# A two-helix minibinder against a bacterial DUF86 protein

The target was a bacterial DUF86 domain-containing protein.

Target sequence: MDRDRAYIFDITEAARLALSYVDDLTLKDFLLDTRCQDAVIRRIEVNGEAARRVSSQTRELHPEIPWAAMIGMRNLMIHDYDDVDMDIVWDTVHRDLPELLALLDPLAPESKG

Starting binder sequence: MEEEEEEEKEEIEMIIREMLEELDELNERFDELGENPDGDPKEKKEIGKQEMKLFFNYLAMRRLARKLQ

Structure prediction before any mutation:
């Protein structure tokens, strides 16, 4: 079933949106902006939910993609938002999502245009 | 030297893979607790704390691997 391609697109789009929300922000800006924090958290939840739905076959073909990390991050957002450190959210978006997008690019090649 | 850094990078990447395997197990326990109508909220909170701790260490290891590339 080719639903995995749609889920990978959802992962990619959620990651791109989260990055766009923090574009040109500093960590200090992010820590003070609860609306931005909420928007980013929602994108991370969508990202992890889509990762959960990707078939095990596809995940096994691409072990370089941190499927478990995306799913785990979603679980943190759902489980206990009071315990979620916004520094961790910032690190995920700022440091890890660009690498994730680079890893996903071969699976969802939209660069051709 | 370069050889020393390459060996350290490979070791860090192996640690990262092990962290992802452990995280996969925690993800499964989290799902099982959420699907259970009588799921224990204390256990779910404990799993969430374990995931947060592991995720932070995972990010630190990815940062270290990045510096060696």
């Amino acid at each position: 079933m080719d639903r995995d391609r749609a889920y990978i697109f959802d992962i990619t789009e959620a990651a791109r949106l989260a990055l766009s929300y923090v574009d040109d922000l500093t960590l200090k800006d992010f820590l003070l902006d609860t609306r931005c924090q909420d928007a980013v958290i929602r994108r991370i939840e969508v990202n992890g939910e889509a990762a959960r739905r990707v078939s095990s076959q596809t995940r096994e073909l691409h072990p370089e993609i941190p499927w478990a990390a995306m799913i785990g991050m979603r679980n943190l957002m759902i489980h206990d938002y009071d315990d979620v450190d916004m520094d961790i959210v910032w690190d995920t978006v700022h440091r890890d999502l660009p690498e994730l997008l680079a890893l996903l690019d071969p699976l969802a090649p939209e660069s051709k245009g | 030297m370069e050889e020393e850094e390459e060996e350290e990078k490979e070791e860090i990447e192996m640690i990262i893979r092990e962290m992802l395997e452990e995280l996969d197990e925690l993800n499964e326990r989290f799902d099982e607790l959420g699907e259970n109508p009588d799921g224990d909220p204390k256990e779910k909170k404990e799993i969430g704390k374990q995931e947060m701790k592991l995720f932070f260490n995972y990010l630190a290891m990815r940062r270290l691997a990045r510096k060696l590339q």

All structures and binding outcomes described here were predicted from models of the complex, and none was measured.

## The acidic patch at the target's D96 and E99

R62M, in the binder's second helix, seemed to leave predicted affinity intact. The arginine had formed salt bridges with the target's D96 and E99, whereas methionine only grazed E99. The binder's R66 reached the same acids and may have made R62 dispensable. The starting sequence remained the working design.

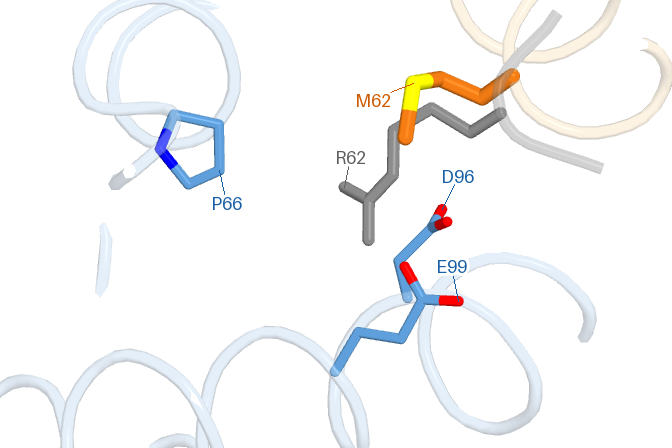
R62M near the target's P66, D96 and E99, with the old side chain in gray, the new one in orange and target residues in blue. In every panel, a dashed line is a polar contact in that particular model; only those that persist from model to model count as bonds in the text.

For R66F, the computed verdict on binding was no real difference. The binder's R66 had paired with the target's D96 and E99 and hydrogen-bonded to the backbone of R95, while phenylalanine simply lay against E99. Either arginine could thus be replaced singly, perhaps because exposed salt bridges gain little over contact with water. The change was not kept.

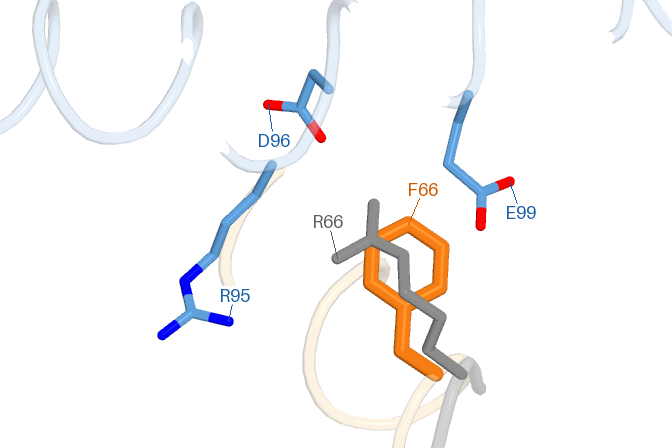
R66F beside the target's R95, D96 and E99.

## The target's A68 and A69, and the charged rim

D24L + R62L amounted to a large setback in predicted binding. The binder's D24, in the first helix, had rested on the target's A68, and R62 had paired with D96 and E99. The variant could not be placed reliably on the target, so its contacts were unknown. The tolerance of R62M cast some suspicion on D24L, but neither leucine was tested alone.

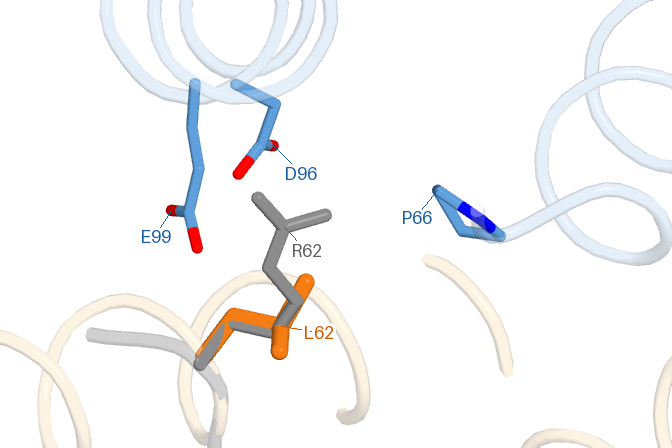
R62L near the target's P66, D96 and E99, with the variant overlaid on the earlier design's pose.

The D24T variant was compared with the working design, and its predicted binding was equivalent. Threonine brushed the target's A68 more lightly than aspartate had. A negative charge was evidently unnecessary here, at least when the replacement was small and polar. The working design kept D24.

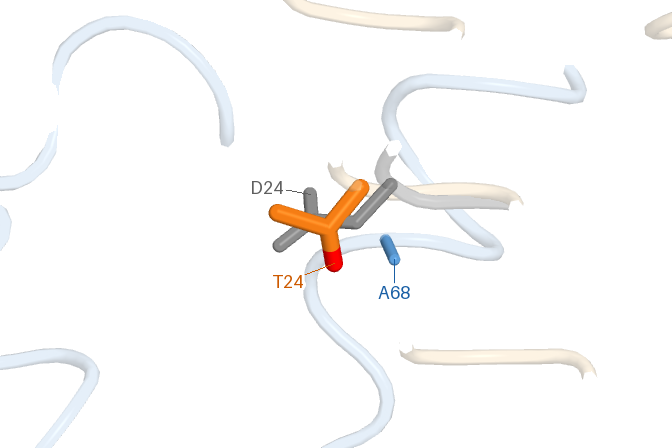
D24T next to the target's A68.

R63M made no appreciable difference to modelled binding. On the binder's second helix, R63 had formed a salt bridge with the target's D91 while lying near the like-charged R95. Methionine made only glancing contact with R95. Losing an attraction and a repulsion together may have balanced out, and the change was not adopted.

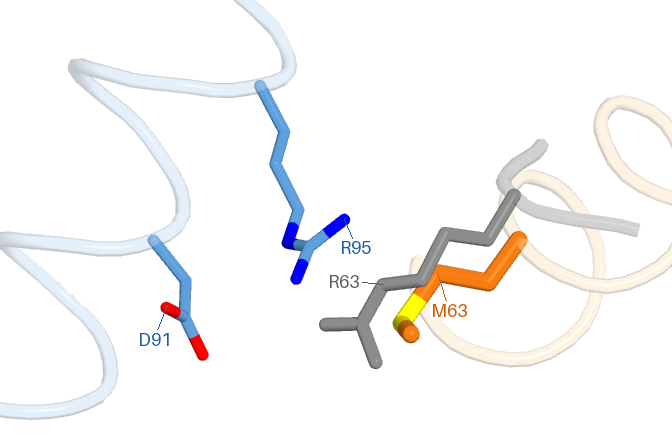
R63M with the target's D91 and R95.

L20K appeared to diminish predicted affinity severely. The binder's L20, in the first helix, had packed against the target's A69, and with lysine the model found no dependable binding arrangement. An alanine methyl group suits a hydrophobic partner but offers nothing to compensate a charge withdrawn from water, which probably explained the loss.

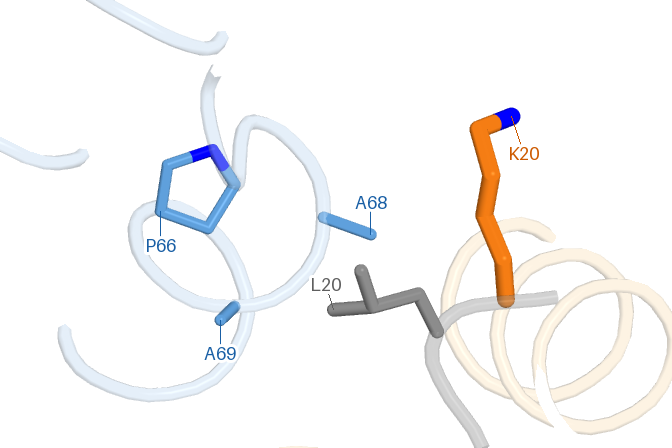
L20K near the target's P66, A68 and A69.

For D24F + R63Y, the verdict was far worse predicted binding. The binder's D24 had touched the target's A68 and R63 had paired with D91, but the variant's position on the target was too uncertain to show what replaced these contacts. As with D24L + R62L, a larger hydrophobic residue at position 24 accompanied a collapse. This suggested a poor fit beside A68, although the tyrosine could also have been responsible.

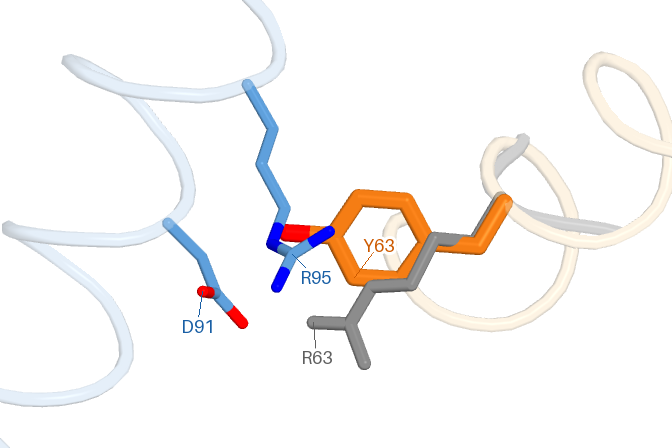
R63Y near the target's D91 and R95, with the variant overlaid on the earlier design's pose.

## The central face, from the target's G72 to I88

E51K was a major setback in the computed comparison. The glutamate, on the binder's second helix, had only skimmed the target's G72, N75 and L76, yet lysine left the complex without a credible pose. Such light contacts did not explain so large an effect. A long, positively charged side chain may have been hard to accommodate against this uncharged stretch.

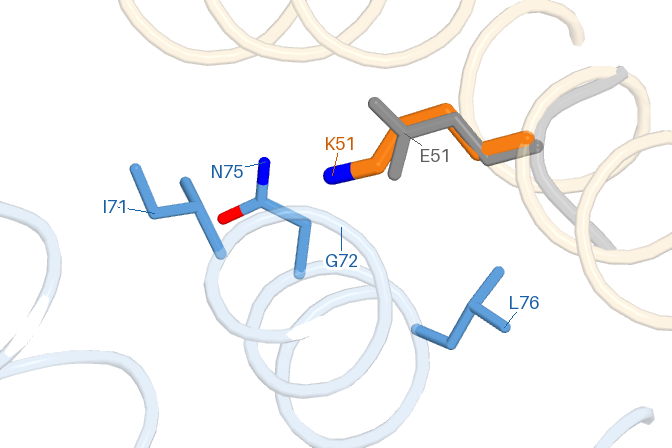
E51K near the target's I71, G72, N75 and L76, with the variant overlaid on the earlier design's pose.

Set against the working design, D31E + F55Y was predicted to bind about equally well. In the binder's first helix, the longer E31 kept the salt bridge to the target's R52, packed against that residue and also reached R74. In the second, Y55 retained the phenylalanine's contacts with the target's A69 and M73 but exchanged I88 for L76. The binder's R66 meanwhile lost its hydrogen bond to the backbone of R95. Both changes preserved the basic chemistry of their positions, and neither was carried forward.

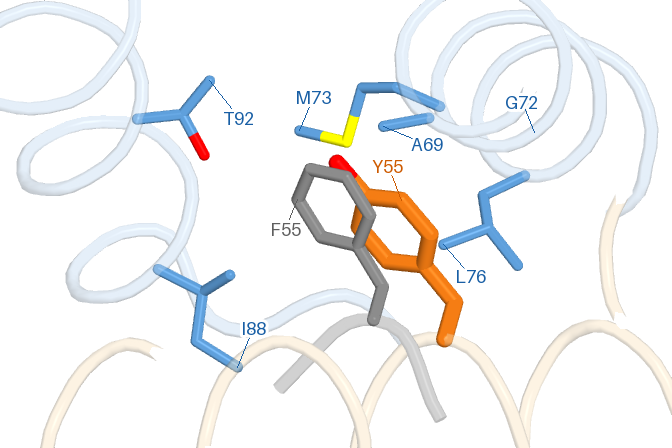
F55Y among the target's A69, G72, M73, L76, I88 and T92.

M52K + F56Y, both in the binder's second helix, helped predicted binding. M52 had packed against the target's L76 and I88. Lysine kept the L76 contact and added a salt bridge and a backbone hydrogen bond to D83, in a target loop, while Y56 lay on I88 as phenylalanine had. Lysine plausibly suited this boundary because its hydrocarbon stem could cover a leucine while its tip met an acid. The gain could not be assigned to either change alone, and the pair entered the working design.

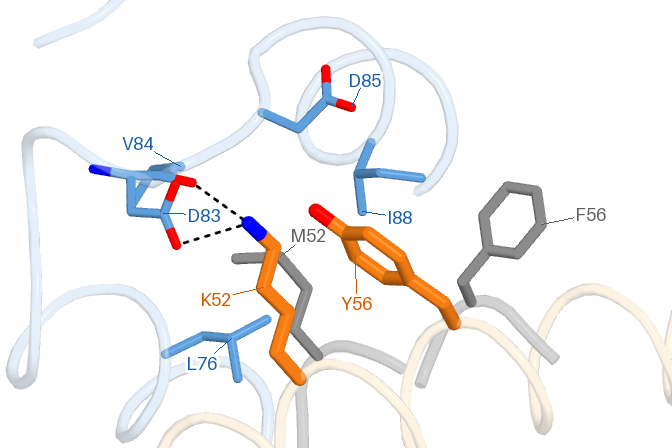
M52K + F56Y beside the target's L76, D83, V84, D85 and I88.

F55I seemed to enhance predicted affinity further. In the working design, the binder's F55 had lain on the target's A69 and M73. Isoleucine packed on G72 and M73 instead, and the neighbouring Y56 gained contact with the target's D85. Glycine leaves a helix backbone exposed, and a compact branched side chain may have fitted that shallow surface better than the phenylalanine or tyrosine ring. F55I was retained.

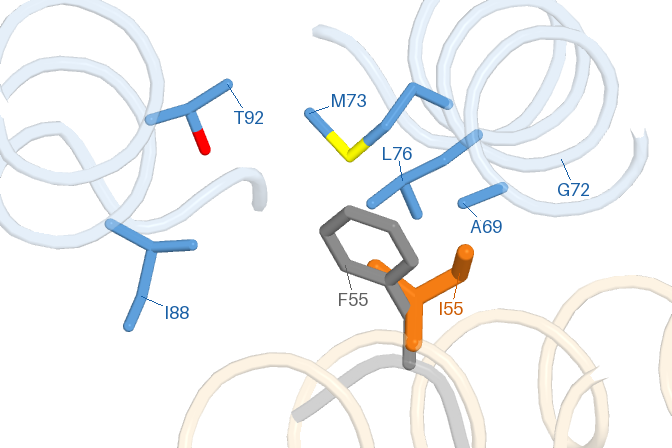
F55I among the target's A69, G72, M73, L76, I88 and T92.

The computed verdict on E51T was improved binding. By this stage the binder's E51 packed against the target's G72 and N75 and hydrogen-bonded to N75. Threonine kept only the G72 contact. The binder's L23 also came to rest on G72, while its K45 stopped packing on the target's H79. Taken with E51K, this suggested that a short, neutral residue fitted better than a long one of either charge, even at the cost of a hydrogen bond. E51T joined the working design.

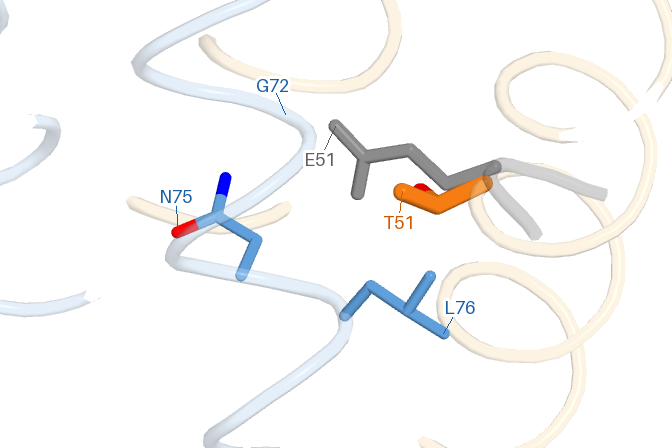
E51T facing the target's G72, N75 and L76.

## The flanks at the target's H79 and A69

K44M proved neutral for predicted binding. The lysine, early in the binder's second helix, made only faint contact with the target's H79. With methionine, the residue packed against H79 and formed a backbone hydrogen bond to it. Closer contact at this edge apparently added little, and K44 stayed.

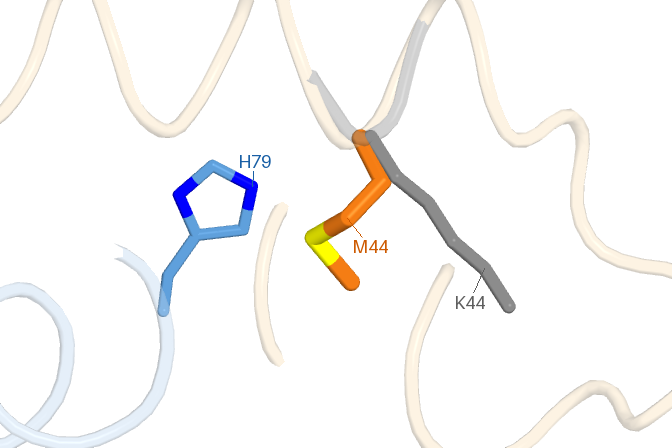
K44M beside the target's H79.

The Y58A variant was predicted to bind far worse than the working design. The tyrosine, on the binder's second helix, had covered the target's A69, whereas alanine made no lasting contact. The binder's L20 also lost A69, L23 lost G72, and K52 lost a salt bridge it had by then formed with the target's D80. New packing of the binder's K44, T51 and K52 against H79, L76 and I88, respectively, did not compensate. The ring probably helped seat both binder helices around A69.

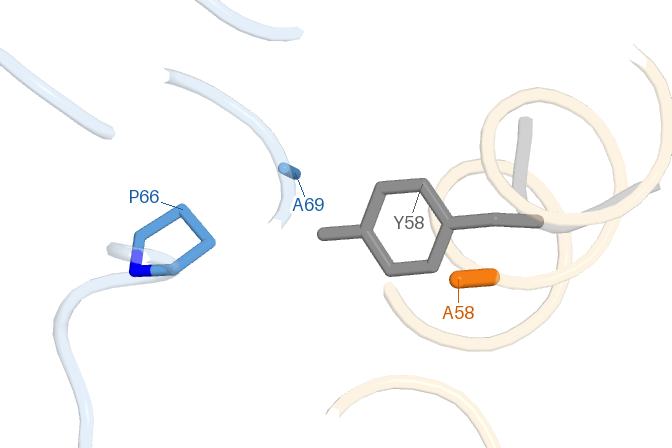
Y58A near the target's P66 and A69.

L20V + K49A hurt modelled binding badly. The binder's shorter V20 gave up the target's A69 and just brushed A68, and A49 lost the lysine's marginal contact with H79. The binder's L23 again left G72 and K52 left D80, while Y56 lost a hydrogen bond to the backbone of the target's D85. Fresh contacts with the target's P66, L76 and I88 did not offset this. Given L20K, the loss of leucine was the likelier cause, although the changes were not separated.

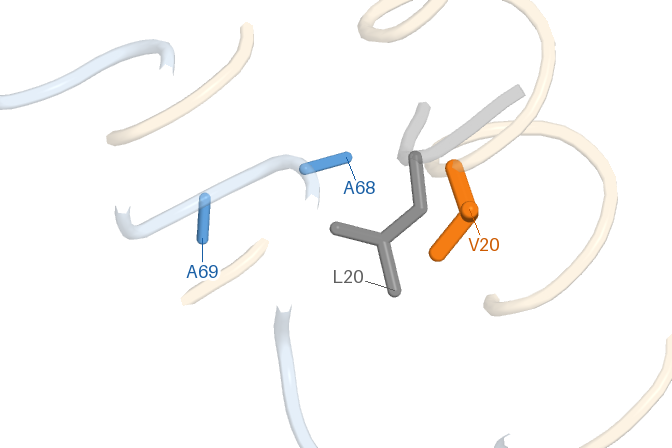
L20V next to the target's A68 and A69.

F30Y + Y58L appeared to reduce predicted affinity sharply. In the binder's first helix, Y30 packed on the target's N75 and H79 just as phenylalanine had. L58, however, scarcely reached the target's A69, and the binder's L59 gained a contact with I88. Together with Y58A, this suggested that position 58 needed the reach of a large ring, although a cost from the new hydroxyl at position 30 could not be excluded.

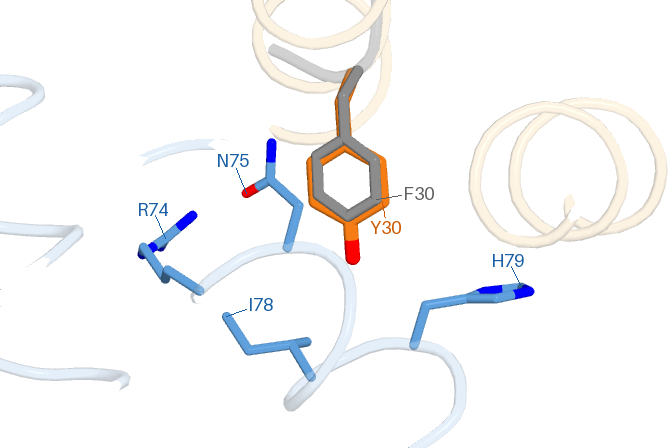
F30Y near the target's R74, N75, I78 and H79.

## The whole interface

The best design carried E51T + M52K + F55I + F56Y. It was predicted to bind far better than the starting design, and its interface was modelled with confidence.

Final binder sequence: MEEEEEEEKEEIEMIIREMLEELDELNERFDELGENPDGDPKEKKEIGKQTKKLIYNYLAMRRLARKLQ

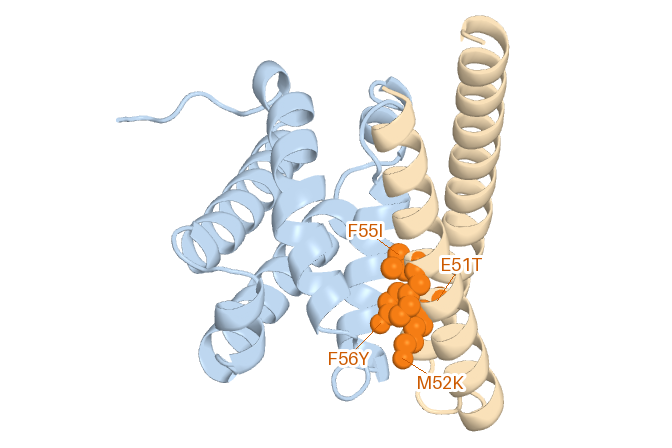
The final complex, with the target in pale blue, the binder in pale orange and side chains that differ from the start as orange spheres.

The predictions favored a close fit around the target's small residues A69 and G72. The binder's L20 and Y58 covered A69, with leucine preferred at 20 and a large aromatic apparently needed at 58. Over G72, compact side chains did best: threonine at binder position 51 and isoleucine at 55, which also met the target's M73 and L76. The binder's K52 and Y56, favored as a pair, joined hydrophobic contact at L76 and I88 to polar contact at D80, D83 and D85.

The binder's L23 and N27 also lay along the target's A68 and G72, the asparagine hydrogen-bonding to their backbones and to N75, but neither position was varied. The binder's F30 rested on N75 and H79, and an acid at 31 paired with the target's R52. At the rim, binder positions 44, 62, 63 and 66 each accepted a nonpolar replacement without predicted gain or loss.

The predictions argued most clearly against lysine at binder position 20 or 51 and alanine at 58. Valine at 20, leucine at 58 and bulky hydrophobic residues at 24 also looked unfavorable, though they were seen only in combination with other changes.